# Side-chain edits in a minibinder against a DUF600 family protein

The target was a DUF600 family protein from Eubacteriales.

Target sequence: MKAGDGLKSNQIHEDPKRLQEFYERIGNLLFSLLPDNWDHVVMGYFLEGEDHVPHQQILYDAQGGGDYLDLMEKVWDNETLEDAVLDLGDICAAMQEYCKSCGDDWQSITFRMQSDGSFSTQYDYNTIDYYDARYIQDWQSKSLD

Starting binder: MSERDEAQIAFLLRLYEEVKRGEVSPEEAERIVREVERATGNRDVKEVGLQLRLFAKFLMRHQ

Computed backbone of the complex, before any changes:
């Protein structure tokens, strides 16, 4: 058993190497789909409502200027970017299923990464009302320094 | 946001539920969403459409 004795049920099933592999896959894909001059990226993956409808957001700060751009606005007419965003969603869905099987049933992940490869994650466990106008605004505000 | 834009968003969300229930195929849903996207000038409607289209394509990959 990779988890030590006495771990709570929400941590018993989690294999740190497997979770790290998911994070590496997310980071590598973000590196490949962003333009050359990015400094920070924030990726959100959200399971909306009781039906757990997947939603995605990707924001990035080109050259550290502090003005974030919405990659999703470029996806509308760019099939290569759309395919990459779909690949990212596949990874997030697989990771959520793994975490859920371990008792860690998060409803959203915020993945932040700098251009040097350092990253952090934040999870939300509450039911998500993605289309509440304040939800995405609040998420963006919290996520962008 | 106009009442028409709100109705289009509600339509897209209902379409999503129909796709989940298997009443509309992911392929047909993508086609319908693209027609709504072409018919609207509203960015919020387009954003909802994009999220549904991405979900439909996700389902196509896992059929």

All structures and outcomes here were predicted by a model, and none came from a binding experiment.

## R53->K

R53->K, in the binder's third helix, gave a better predicted binder and became the incumbent. Lysine kept arginine's salt bridge to target E82 and also packed against that residue. Binder R34 and K57 gained salt bridges to target E82 and D83, respectively, while binder E30 no longer sat close to E82. The benefit may have come from better charge pairing across this acidic patch.

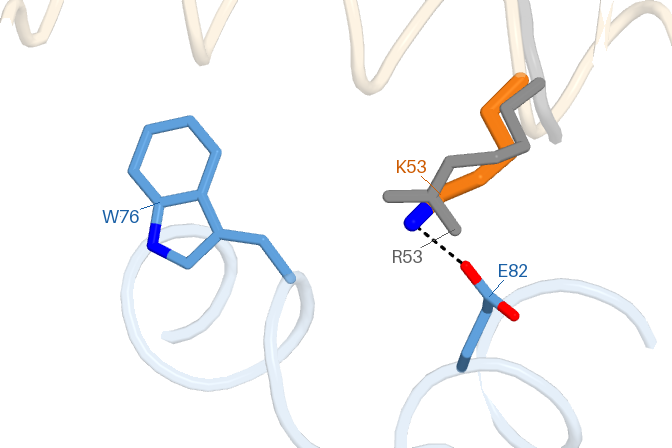
R53->K beside target W76 and E82, with the old side chain in gray, the new one in orange and target residues in blue. Throughout, dashed lines are the polar contacts of just the one model drawn; the text goes by what most predictions agree on, which may be fewer bonds.

## L54->F

With L54->F, also in helix 3, computed binding went down sharply. Leucine had rested on target V85, whereas phenylalanine reached M72, V75, E82 and L86 as well. However, binder K57 lost its salt bridge to target D83, and binder F58 left target A93. The ring probably crowded the site, despite touching more of it.

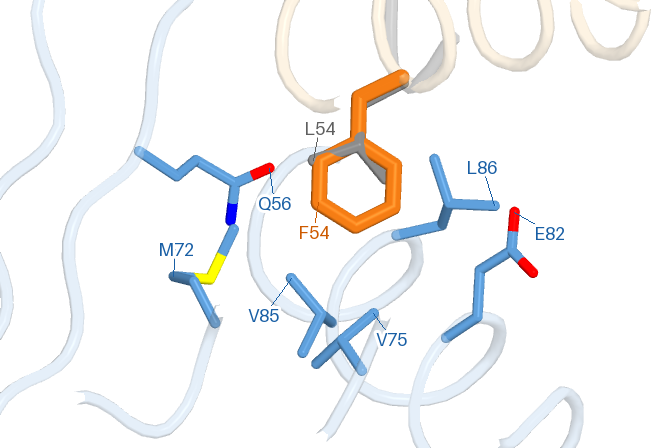
L54->F among target M72, V75, E82, V85 and L86.

## L54->A

L54->A made a much poorer predicted binder. Alanine lost target V85 and only grazed target P54 and L86. The binder shifted, and its L13, Y16 and K20 came off target Y131, H55 and V53, respectively. A methyl group seemed too small to hold the helix in place.

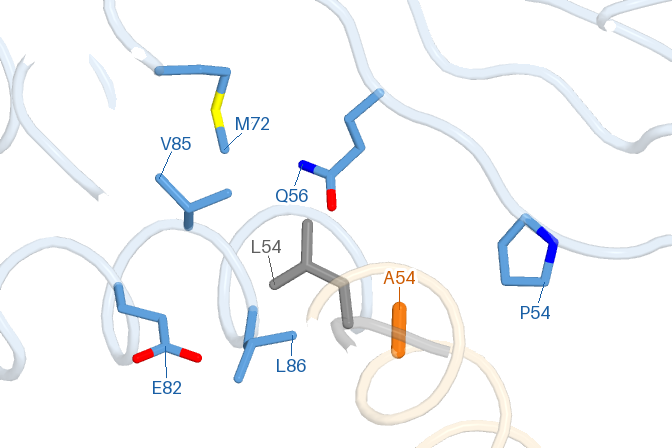
L54->A with target P54, V85 and L86.

## Q8->R

Q8->R, in helix 1, underperformed the incumbent in silico. Neither side chain touched the target consistently. Elsewhere, binder K20 lost its packing on target D51, and some binder contacts with target E82 disappeared, but nothing at position 8 explained why.

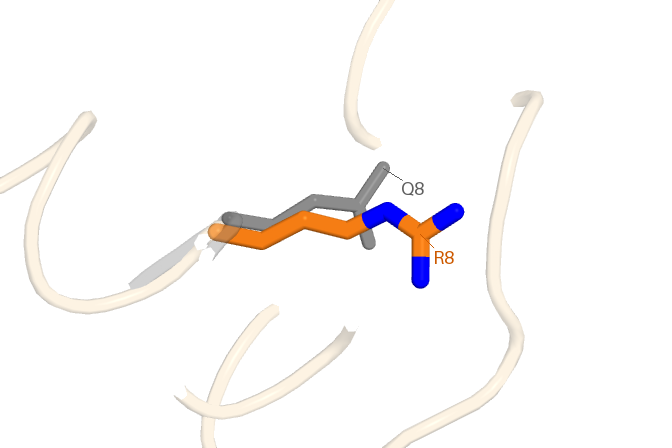
Q8->R, with no target residue near enough to be drawn.

## K53->E/R61->S

Computed binding fell steeply with K53->E/R61->S, and the model could not place the binder reliably. In helix 3, K53 had paired with target E82, while R61 had packed on target L86 and formed salt bridges to D87 and D90. The edits removed positive charge facing an acidic surface and added a negative one. That was a plausible cause, though their shares could not be separated.

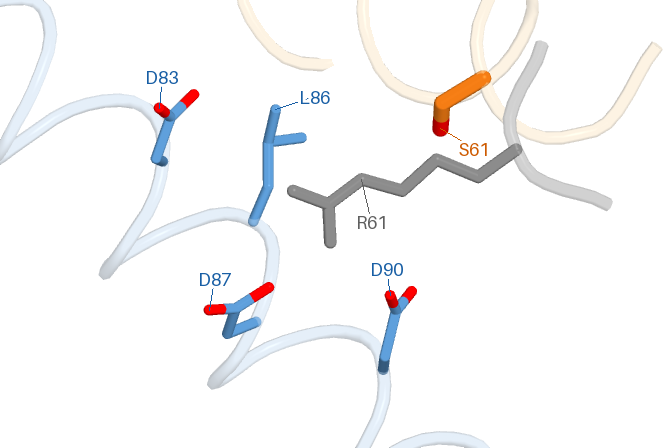
R61->S, one edit of the pair, near target L86, D87 and D90.

## L13->P

The L13->P variant was a far poorer predicted binder. Leucine had packed on target Y131, and proline made no lasting contact. Binder K20 also lost target V53. Proline lacks the backbone NH needed for helical hydrogen bonding, so it may have distorted helix 1 besides removing a hydrophobic contact.

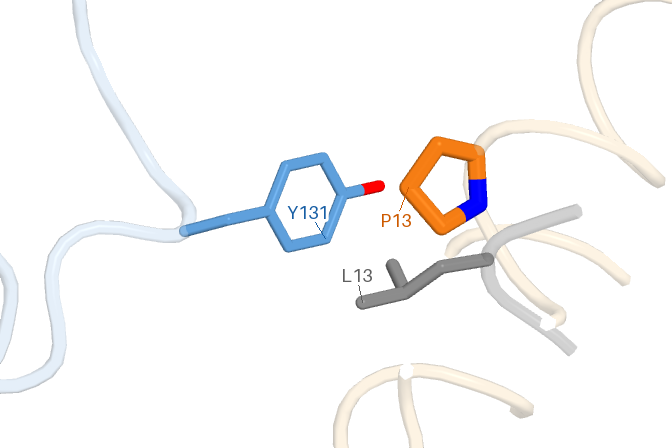
L13->P next to target Y131.

## K46->R/H62->R

K46->R/H62->R outperformed the incumbent in silico, and these helix 3 edits were carried forward together. R46 packed on target W76, as lysine had. R62 gave up histidine's hydrogen bond to target D90 and only brushed D90 and A93. Arginine can stack well on tryptophan, and extra positive charge may suit this acidic target, but the contacts showed no clear gain and neither edit was tested alone.

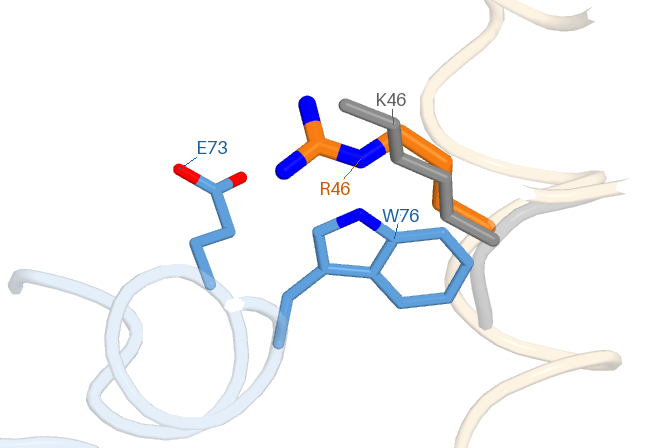
K46->R, one edit of the pair, beside target E73 and W76.

## R61->Y

R61->Y sent computed binding far down. Tyrosine found no stable contact, giving up arginine's packing on target L86 and its salt bridges to D87 and D90. The neighboring binder R62 picked up D87 and D90, but this apparently could not replace a long, positive side chain at 61.

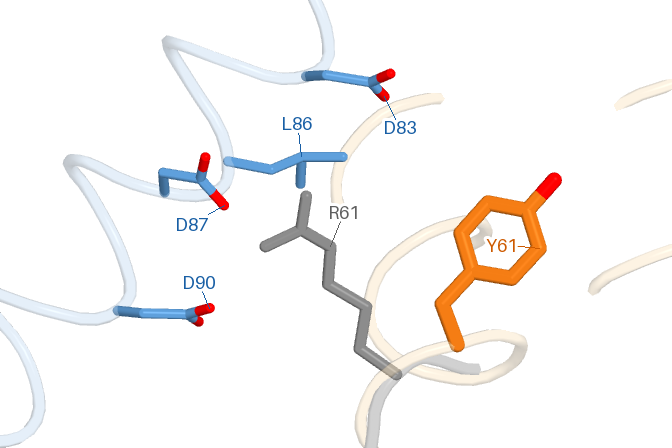
R61->Y facing target L86, D87 and D90.

## F55->L

F55->L, in helix 3, underperformed by a wide margin in silico. Leucine still packed on target V53, as phenylalanine had, although binder Y16 lost its packing on target E48. So small a change in contacts hardly accounted for the drop. A broad aromatic ring may have covered this part of the target's strands better.

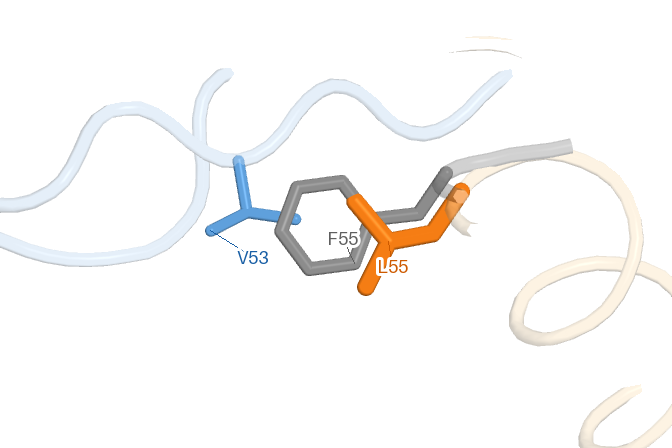
F55->L against target V53.

## K53->R

Restoring arginine with K53->R left computed binding about the same, and the incumbent kept its lysine. Either residue formed a salt bridge with target E82 and a hydrogen bond to the backbone of target W76. With arginine, binder E30 again lay near E82. Lysine's earlier advantage thus seemed to depend on the surrounding sequence.

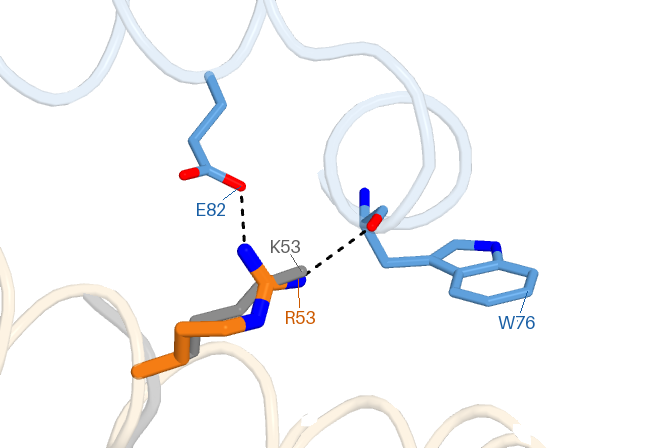
K53->R near target W76 and E82.

## K53->R/R61->I

K53->R/R61->I was a much poorer predicted binder, with no trustworthy docked arrangement. Since K53->R alone had been neutral, R61->I was the likely cause. Isoleucine is short, branched and uncharged, so it could not reproduce arginine's salt bridges to target D87 and D90.

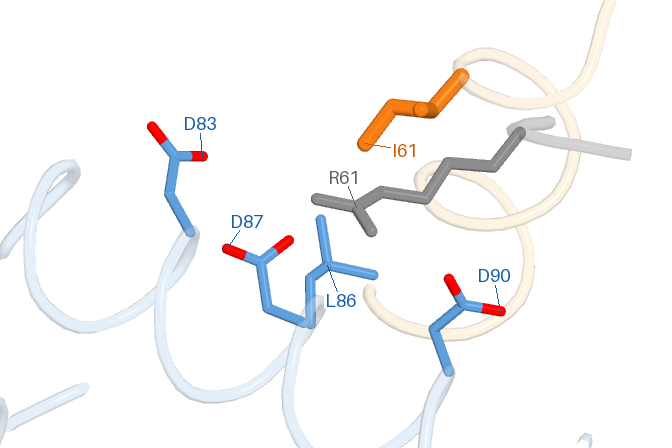
R61->I, one edit of the pair, with target L86, D87 and D90.

## L50->F

Computed binding dropped heavily with L50->F in helix 3. Leucine had nestled against target M72, V75 and W76. Phenylalanine kept M72 and W76 but lost V75, reaching toward E82, V85 and L86 instead. Binder Y16 lost target E48, and binder E37 lost target W76. As at position 54, the larger ring seemed to disturb the fit beyond its own site.

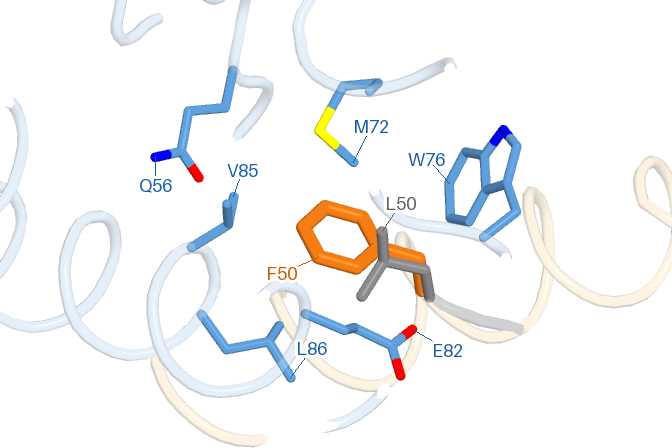
L50->F among target M72, W76, V85 and L86, with the old binder overlaid on the new pose.

## Y16->I/L54->M

Y16->I/L54->M underperformed in silico. In helix 1, tyrosine had hydrogen-bonded to target E48 and packed on E48, V53 and H55, whereas isoleucine kept only V53. Methionine at 54 retained leucine's contacts with target V85 and L86 and added E82. Losing tyrosine's ring and hydroxyl was a reasonable suspect, but the other replacements at 54 had also lowered computed binding, so either edit could have contributed.

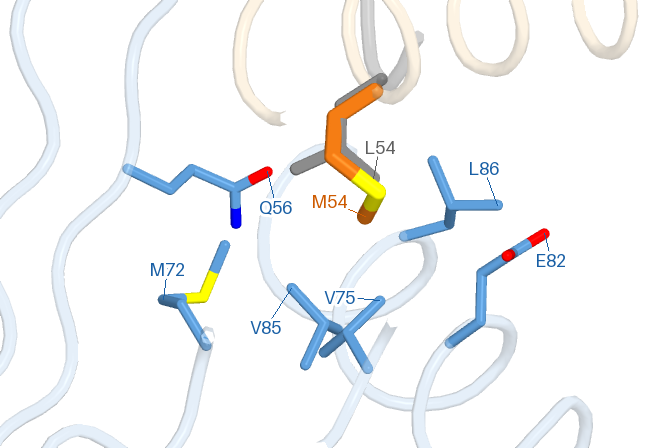
L54->M, one edit of the pair, near target E82, V85 and L86.

## R61->E

R61->E gave a poorer predicted binder. Arginine's packing on target L86 and its salt bridges to D87 and D90 disappeared, leaving a glutamate near the like-charged D90. This fitted a preference for arginine here. Charge alone did not explain why the reversal cost less than neutral tyrosine had.

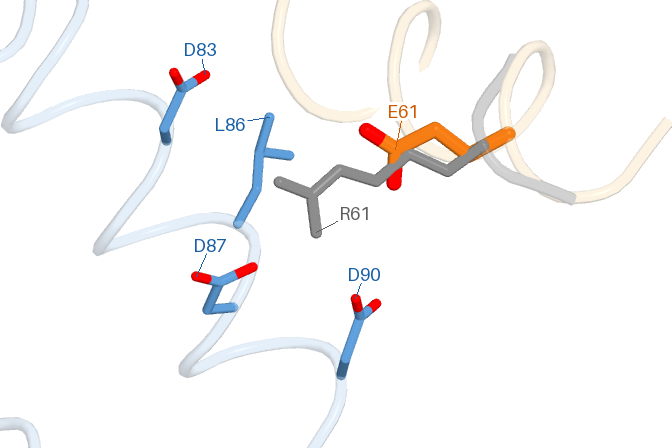
R61->E opposite target L86, D87 and D90.

## F55->W

Computed binding went up with F55->W, which became the incumbent. Tryptophan kept phenylalanine's contact with target V53 and extended onto target P54. Binder F58 regained target A93, and binder K20 and R62 formed salt bridges with target E48 and E97, respectively. Together with the leucine result, this suggested that the site had room for a wide aromatic surface and benefited from it.

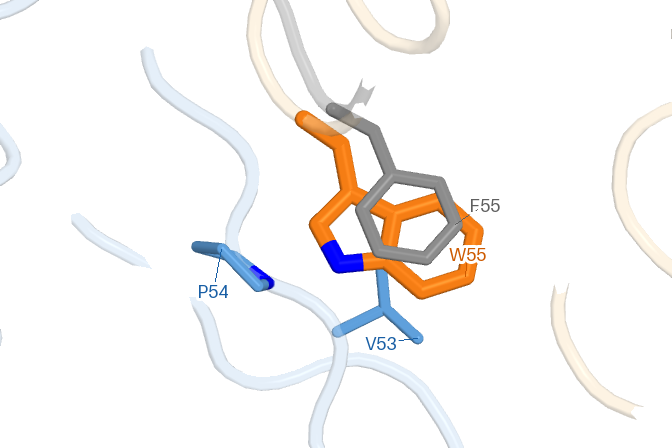
F55->W against target V53 and P54.

## G49->W/R61->M

The G49->W/R61->M variant underperformed badly in silico, and its position on the target was uncertain. G49, in helix 3, had made no regular target contact, and tryptophan added considerable bulk there. Methionine at 61 lacked the charge to pair with target D87 and D90. Either edit, or both, might have caused the loss.

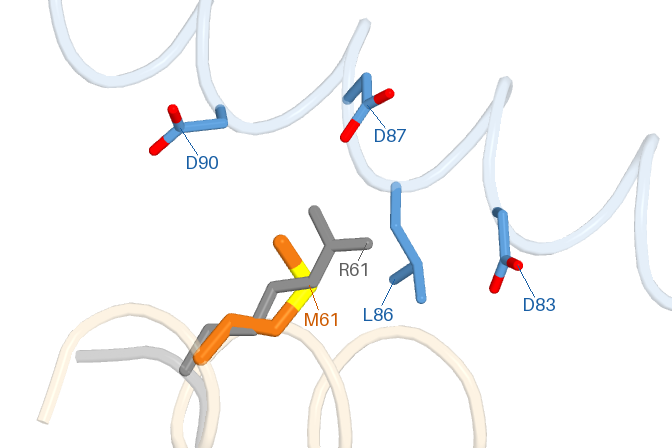
R61->M, one edit of the pair, near target L86, D87 and D90.

## G49->L

G49->L lowered computed binding. Leucine reached target W76, which glycine had not, but binder R46 left W76 and formed a salt bridge with target E73 instead. The new side chain may have displaced a more useful contact.

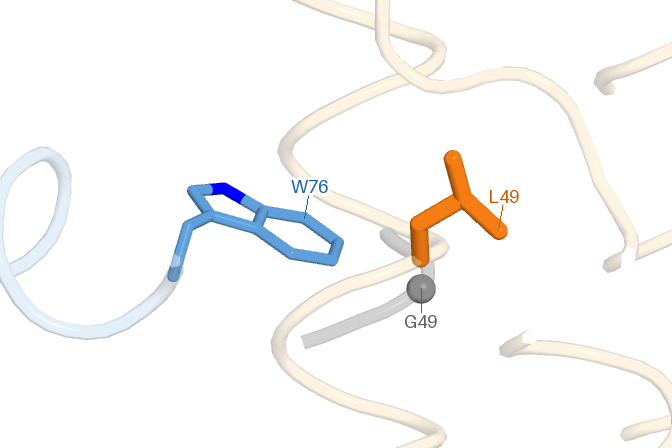
G49->L beside target W76.

## The resulting design

The best design combined K46->R/R53->K/F55->W/H62->R. It was a far better predicted binder than the start, and its modelled interface was confident.

Final binder: MSERDEAQIAFLLRLYEEVKRGEVSPEEAERIVREVERATGNRDVREVGLQLKLWAKFLMRRQ

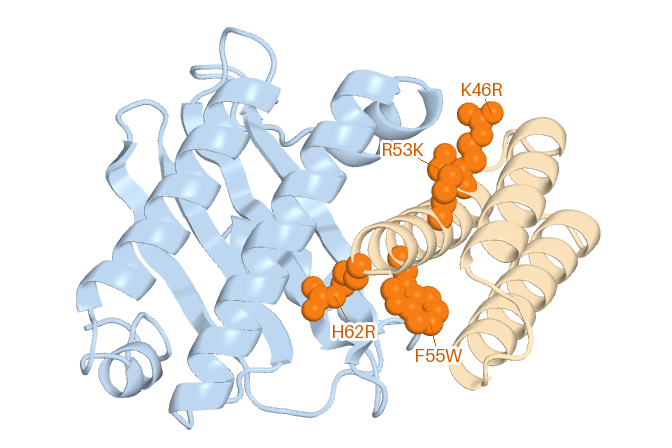
The whole final complex, with the target in pale blue, the binder in pale orange and the side chains that differ from the start as orange spheres.

## What the predictions favor

The predictions favor a binder whose third helix carries most of the interface, with hydrophobic side chains sized to each site. Leucine suited binder position 50, against target M72, V75 and W76, and position 54, against target V85 and L86. Position 55 did best with tryptophan over target V53 and P54.

Along the target's acidic helix, they favor positive residues. Arginine at binder 61, paired with target D87 and D90, beat every variant that replaced it. Position 53 accepted lysine or arginine opposite target E82. Arginines at 46 and 62, by target W76 and E97, were supported only as a pair.

From helix 1, the modelled interface used binder L13 on target Y131 and binder Y16 on target E48, V53 and H55, although Y16 was never changed alone. Binder E47 and Q51 hydrogen-bonded to target Q57 and the Q56 backbone, respectively, but went untested.

The predictions argue against phenylalanine at binder 50 or 54, smaller side chains at 54 or 55, bulk at 49, proline at 13, arginine at 8, and neutral or acidic replacements at 61.